User: How does a small binder grip a surface where acidic side chains, which are costly to take out of water, lie beside hydrophobic ones that favor burial? My target is a polymerase beta nucleotidyltransferase domain-containing protein from Clostridiaceae, and the design is a 63-residue minibinder.

Target: MNLVEDDDLYNKEEIIKLLKSEEIIEKFKSENINSVVVFGSVLTEEFEDYSDVDIAILSENKISLNNIMELEESLSSILKREIDIIDLNNENLSLRFKVSVYDSGIVIYNDKLDLYSKDYNKTDIIYKNNEEFRYFRERDVIYDE

Starting binder: LNLNPREREAVYRARKLGRRFKKTGDSFPDLAKDVAELARRHGASDEVERALLEIAREDYFAN

In silico complex, binder last:
Amino acid sequence: MNLVEDDDLYNKEEIIKLLKSEEIIEKFKSENINSVVVFGSVLTEEFEDYSDVDIAILSENKISLNNIMELEESLSSILKREIDIIDLNNENLSLRFKVSVYDSGIVIYNDKLDLYSKDYNKTDIIYKNNEEFRYFRERDVIYDE
Amino acid sequence: LNLNPREREAVYRARKLGRRFKKTGDSFPDLAKDVAELARRHGASDEVERALLEIAREDYFAN
Repeated sequence: MNLVEDDDLYNKEEIIKLLKSEEIIEKFKSENINSVVVFGSVLTEEFEDYSDVDIAILSENKISLNNIMELEESLSSILKREIDIIDLNNENLSLRFKVSVYDSGIVIYNDKLDLYSKDYNKTDIIYKNNEEFRYFRERDVIYDE
Repeated sequence: LNLNPREREAVYRARKLGRRFKKTGDSFPDLAKDVAELARRHGASDEVERALLEIAREDYFAN
């Protein structure tokens, strides 16, 4: 019998374990998602009871907002907290954001297409080129992010 | 603005979308498209849809 109480919240280790479970991985696979990366506060000591769980995904084709919302709702029900799914296929994502995902994220699912490594390598190349450009500019610019 | 329960849920989700697009550096035009789709799914009137966009915009452009 499942004895999980209504107010019991999973800690970050339990969340990662659940995200790697067959039940949840099959939900990603049923949406034709090829790679899944967990990132953000759930991987840090800053994770709190009300923190969202941040998940980045890769697929051969962009996934519709409706399918992402349904997946977020389904996972939120299981994990008992808000889920924020980011589609890394989106070419408008900032380089800073993508670098942060690849720097600190952990891969919880990756199929034979290995879109994770492909996008990681693409991002890394762009970042290194941009870092050289930013170095020359930053000597004269006040940072405002 | 008088909001039914579905429209109140849409307000919550519009704020979430605005913060997400800001966090990821995604474009405002794409945010506007997603807010429009959100409004349709929650049965929002044109007036409520415009309010949802302003709410998402506030979070997107917040400092």

Advisor: The binder's first helix sets K16, R20 and K23 against the target's acidic D54, E72, E82 and D84. Its second helix lies along target L65, N66 and M69, and the loop between them reaches target N90. All structures and outcomes here come from computer prediction, with nothing measured at the bench.

User: Take that design as the reference, to be replaced whenever a variant beats it. What does D26P/S27M/D30L/D34R do?

Advisor: It is strongly disfavored by the calculation. In the binder's loop, D26 hydrogen-bonds to target N90 and S27 grazes target N92. In its second helix, D30 hydrogen-bonds to target N92 and D34 rests on target L65. The variant cannot be placed reliably, so its contacts are unknown. Lost hydrogen bonds or a loop constrained by proline could contribute, but no single substitution can be blamed. None is kept.

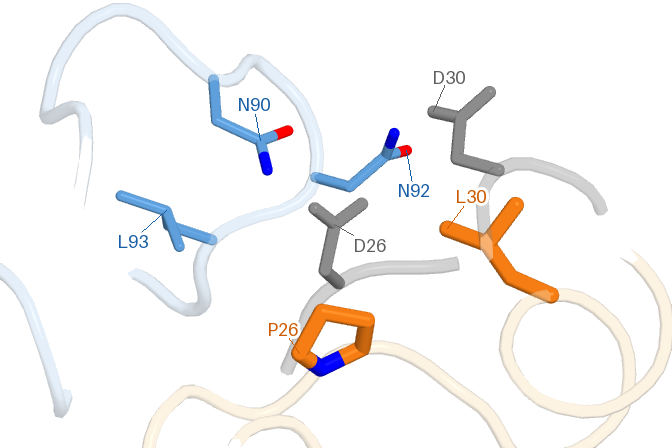
D26P and D30L near target N90, N92 and L93, with old side chains in gray, new ones in orange and target residues in blue. The close-ups each come from a single predicted structure, whose polar contacts are dashed; the text counts only contacts that most of the models share.

User: What about E37L, in the second helix?

Advisor: Predicted binding is essentially unchanged, and the reference stays. The glutamate lies against target L65, whereas leucine only brushes it. A hydrophobic side chain presumably offers little unless it sits close enough to bury surface.

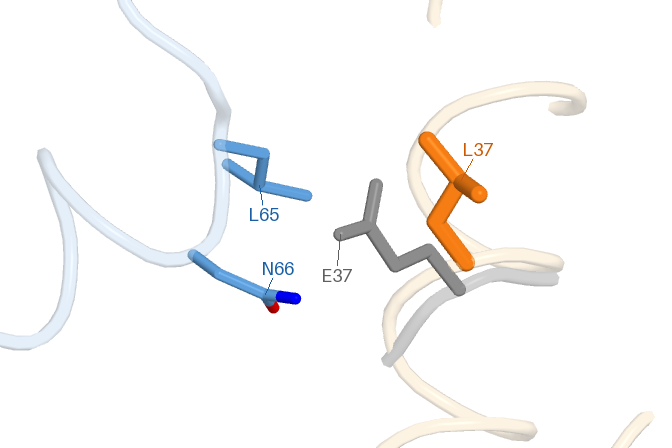
E37L beside target L65 and N66.

User: And R13Q, in the first helix?

Advisor: This step is a large predicted gain and gives the new reference. Both arginine and glutamine lean on target M69. Elsewhere, binder D26 trades its hydrogen bond to target N90 for packing against target N92 and L93. A shorter, neutral side chain may be easier to accommodate beside methionine, though the contacts alone do not account for so large an effect.

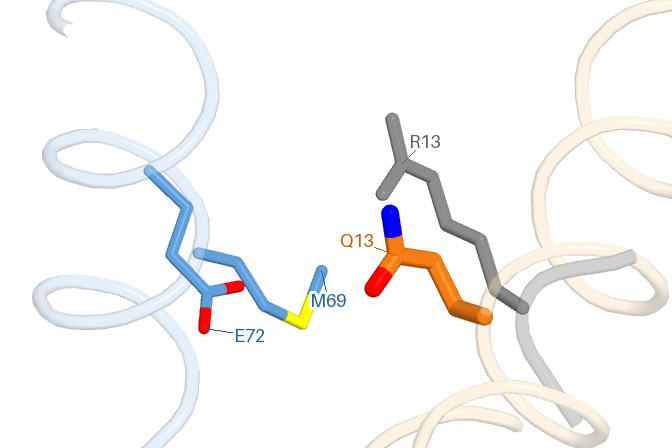
R13Q with target M69 and E72.

User: With Q13 in the binder, how does K16L fare?

Advisor: It comes out far behind in the prediction. In the reference, this first-helix lysine forms a salt bridge with target E72 and a hydrogen bond to the backbone of target I83. Leucine's side chain can do neither, which may be why no dependable arrangement of the complex emerges. Lysine stays.

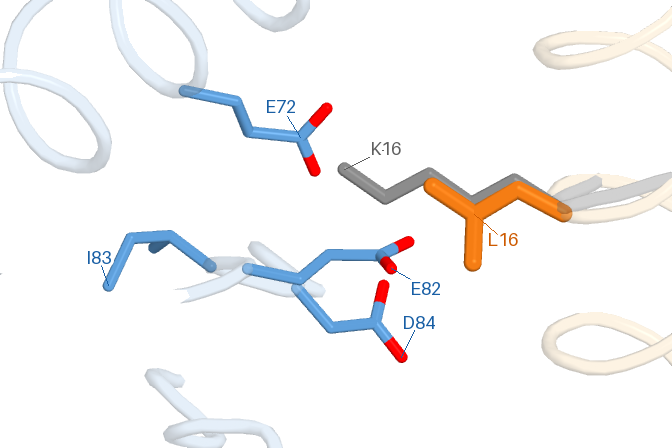
K16L laid onto the reference's pose, near target E72, E82, I83 and D84.

User: What happens with K23Y, further along that helix?

Advisor: Predicted binding is sharply reduced, so the substitution is dropped. The lysine pairs with both D54 and D84 of the target, while the variant's placement is uncertain. Neighboring carboxylates probably call for a positive charge, which tyrosine lacks.

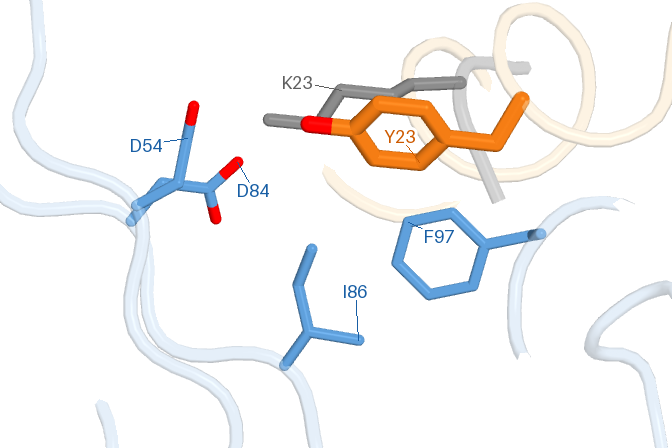
K23Y among target D54, D84, I86 and F97.

User: How about D26L in the loop?

Advisor: The calculation rates it about level with the reference, so aspartate remains. Either side chain sits against target N92 and L93, suggesting that this contact does not need a charge. Elsewhere, binder R19 gains a salt bridge to target E82, and binder L17 loses touch with target L65.

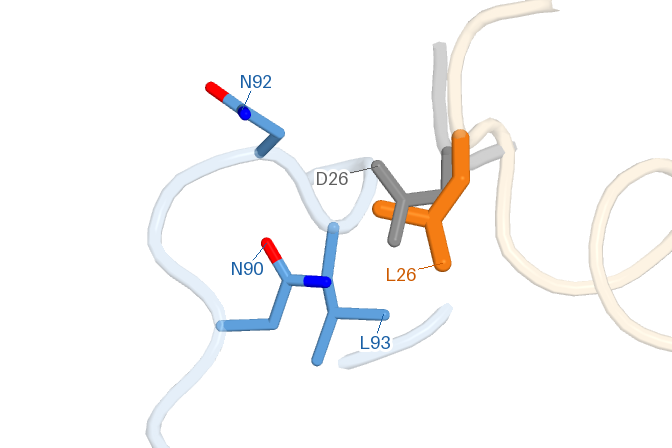
D26L beside target N90, N92 and L93.

User: What does R41I do in the second helix?

Advisor: It is favored by the calculation and joins R13Q in the reference. Arginine lies against target N66, hydrogen-bonds to it and forms a salt bridge with target E70. Isoleucine gives up those polar bonds and nestles against target N66 and M69. Exposed polar bonds compete with water, so compact hydrophobic contact with this target helix may be worth more.

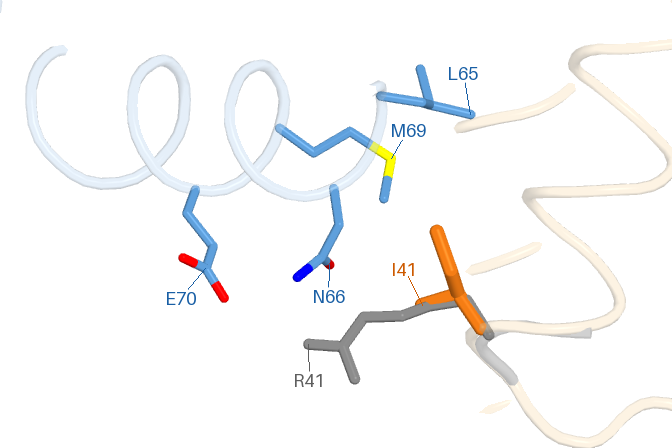
R41I facing target L65, N66, M69 and E70.

User: And K23R?

Advisor: That is a predicted loss, and lysine is retained. Arginine preserves the salt bridges to target D54 and D84 and adds contact with target F39 and F97. Meanwhile, binder D26 regains its hydrogen bond to target N90 and leaves target L93. These changes do not clearly explain the loss, and they show that added contacts need not improve a design.

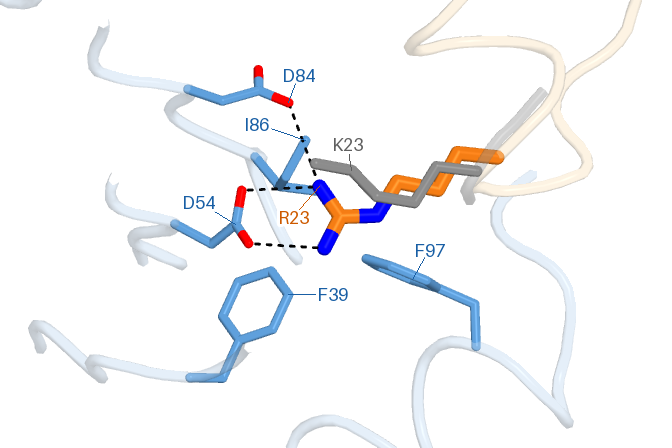
K23R among target F39, D54, D84, I86 and F97.

User: What does the calculation make of E37R?

Advisor: It disfavors this step, so glutamate stays. Arginine only skims target L65, where glutamate makes fuller contact. Leucine loosens the same contact without penalty, so the cause more likely lies in arginine's positive charge or length.

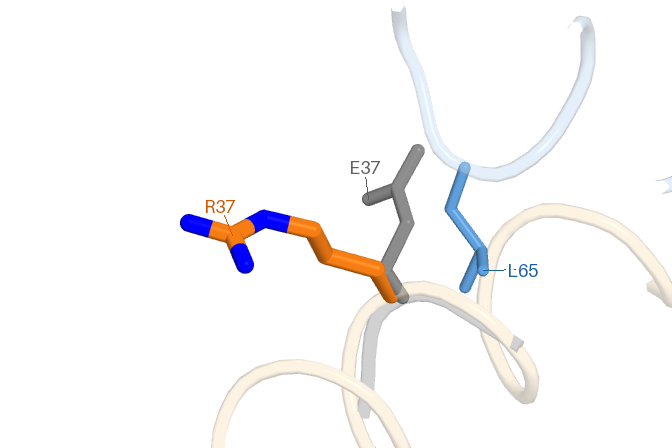
E37R next to target L65.

User: How does D30N compare?

Advisor: Predicted binding is about the same, and the reference holds. Aspartate, early in the second helix, hydrogen-bonds to target N92, which asparagine hardly reaches. Binder K23 picks up contact with target F97, and binder D26 exchanges target L93 for a hydrogen bond to target N90. The lost bond appears dispensable, or else these shifts offset it.

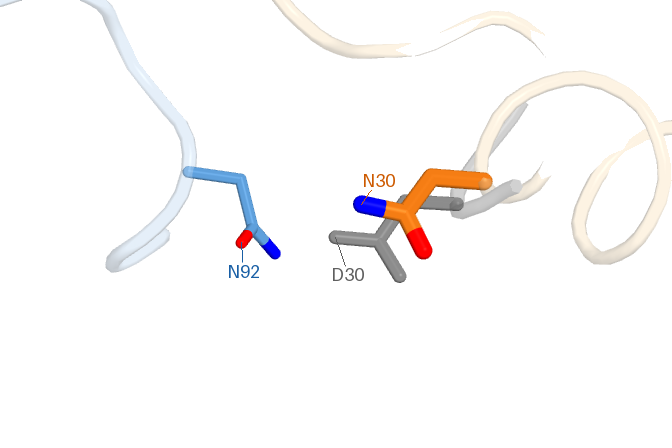
D30N next to target N92.

User: What about I41W?

Advisor: Tryptophan comes out behind in the prediction, leaving isoleucine in place. Isoleucine touches both N66 and M69 of the target, while tryptophan keeps only N66. Its broad, rigid ring probably fits this spot less well, so shape seems to matter along with hydrophobicity.

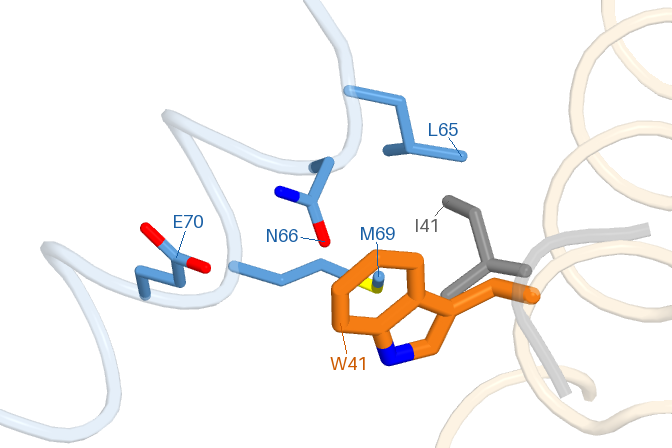
I41W facing target L65, N66, M69 and E70.

User: Back in the first helix, what does R20H do?

Advisor: It brings a large predicted loss and is set aside. Arginine forms salt bridges with target E72 and D84 while lying against target D84 and I86. Histidine keeps that packing and hydrogen-bonds to D84, but both salt bridges vanish. Binder K23 and D26 shift as they do with D30N. Being shorter and mostly neutral, histidine is probably unable to satisfy both acids.

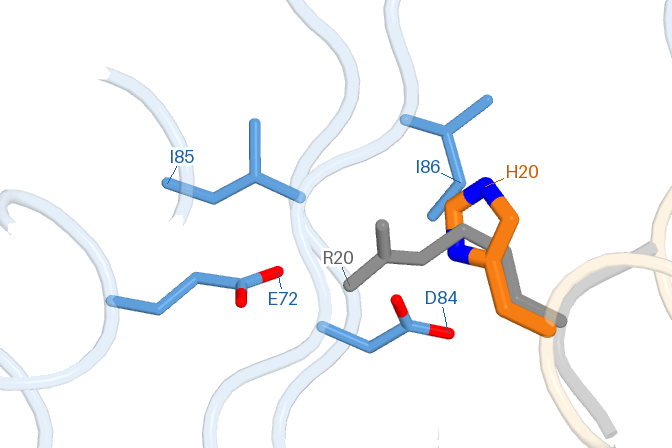
R20H with target E72, D84, I85 and I86.

User: And K16N?

Advisor: The calculation heavily disfavors it, so lysine stays. In the current reference, the lysine pairs with target E72, rests on target E82 and hydrogen-bonds to the backbone of target I83. The variant has no trustworthy docked position. Since polar asparagine and nonpolar leucine both fare badly, the position likely needs lysine's reach, its charge or both.

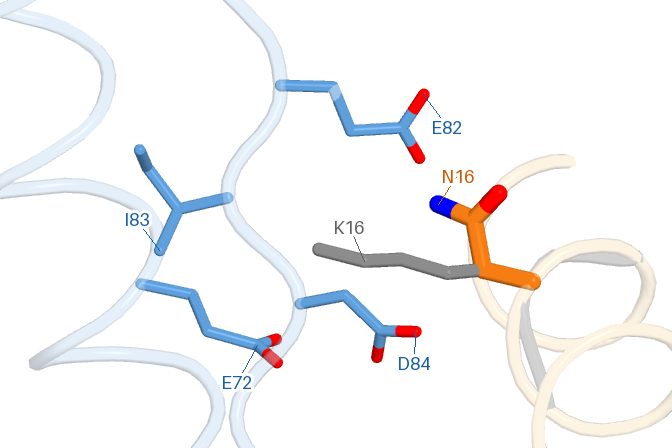
K16N laid onto the reference's pose, near target E72, E82, I83 and D84.

User: How does D26L behave now that the binder carries I41?

Advisor: Again there is no clear predicted gain or loss, and it is not adopted. Leucine takes over aspartate's contacts with target N92 and L93. The same result in two backgrounds suggests that this loop position accepts either.

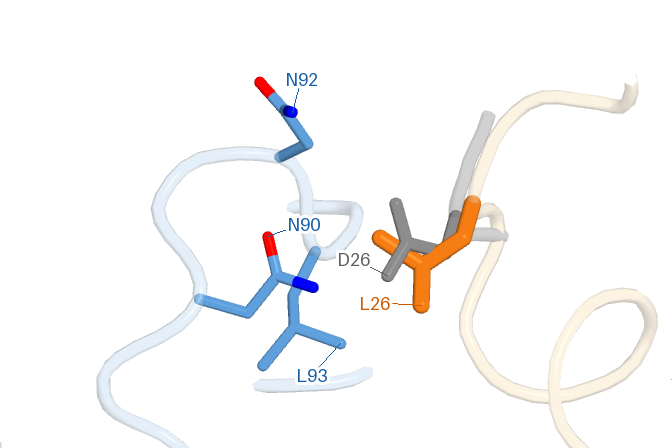
D26L with target N90, N92 and L93.

User: What about K23R/D30N/H42F/I55A together?

Advisor: Predicted binding is improved, and all four enter the reference. Binder R23 keeps lysine's salt bridges to target D54 and D84 and adds target F39 and F97. Binder N30 only grazes target N92, losing aspartate's hydrogen bond. In the second helix, binder H42 has no stable partner, but F42 settles on target M69. Binder position 55, in the third helix, makes no lasting target contact before or after. Binder I41 also gains target L65, and binder D26 swaps target L93 for a hydrogen bond to target N90.

Alone, K23R is disfavored and D30N is neutral, which makes phenylalanine against methionine a plausible explanation. However, neither H42F nor I55A is tested separately, so the credit belongs to the set.

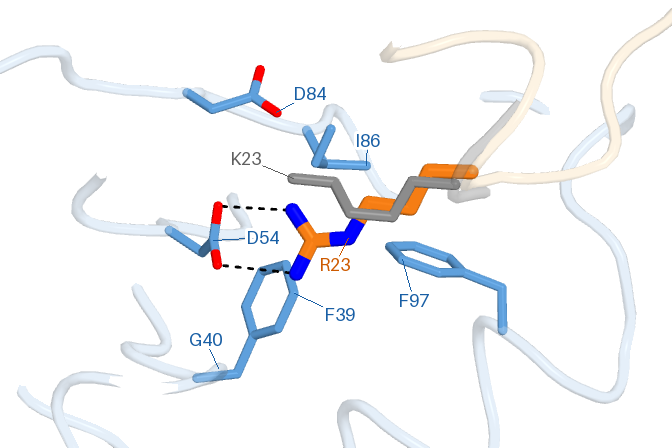
K23R among target F39, G40, D54, D84, I86 and F97.

User: On that reference, what does R20K do?

Advisor: It finishes roughly even in the prediction, so arginine remains. Lysine keeps the salt bridges to target E72 and D84 and the contact with target I86, adding a hydrogen bond to the backbone of target I85. Binder R19 also pairs with target E82, and binder R23 presses against target D54. Set beside the histidine result, this suggests that a long, positive side chain is what counts.

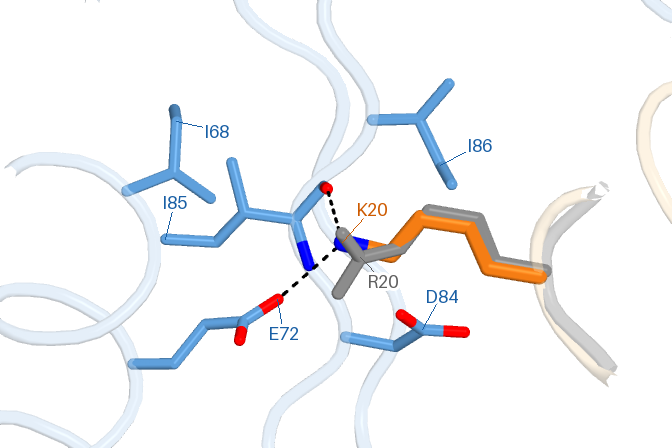
R20K with target I68, E72, D84, I85 and I86.

User: Which design ranks highest overall?

Advisor: The one carrying R13Q/K23R/D30N/R41I/H42F/I55A, which comes out far ahead of the start in the prediction and has a confidently modelled interface.

Its sequence: LNLNPREREAVYQARKLGRRFKRTGDSFPNLAKDVAELARIFGASDEVERALLEAAREDYFAN

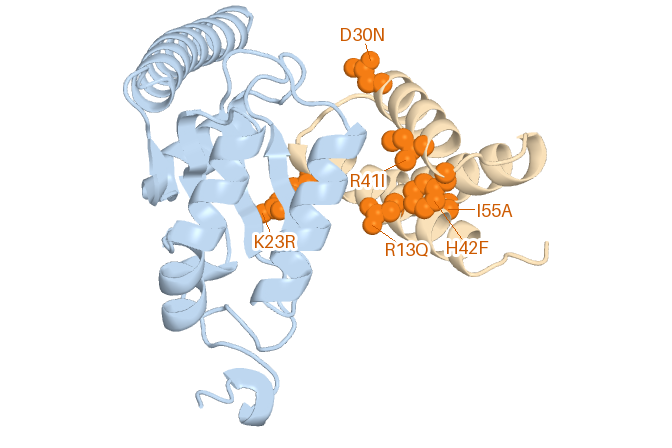
The whole complex, with the target in pale blue, the binder in pale orange and the side chains that differ from the start as orange spheres.

User: So what does this target want from a binder?

Advisor: The predictions favor long, positive side chains facing target D54, E72, E82 and D84. On the binder, that means lysine at 16, arginine or lysine at 20, and lysine at 23, where arginine comes out ahead only as part of the combined step. Binder Y12 hydrogen-bonds to target E82, and binder T24 to target S94 while touching target I86, L93 and F97, though no substitution tests either.

Around target L65, N66 and M69, they favor uncharged binder side chains that fit closely: glutamine at 13, isoleucine at 41 and possibly phenylalanine at 42, alongside L17 and L38. Binder positions 26, 30 and 37 tolerate some change with no predicted benefit.

The predictions argue against removing the binder's positive charge at 16, 20 or 23, placing arginine at 13, 37 or 41, using tryptophan at 41, or reworking the loop and adjoining helix with D26P/S27M/D30L/D34R.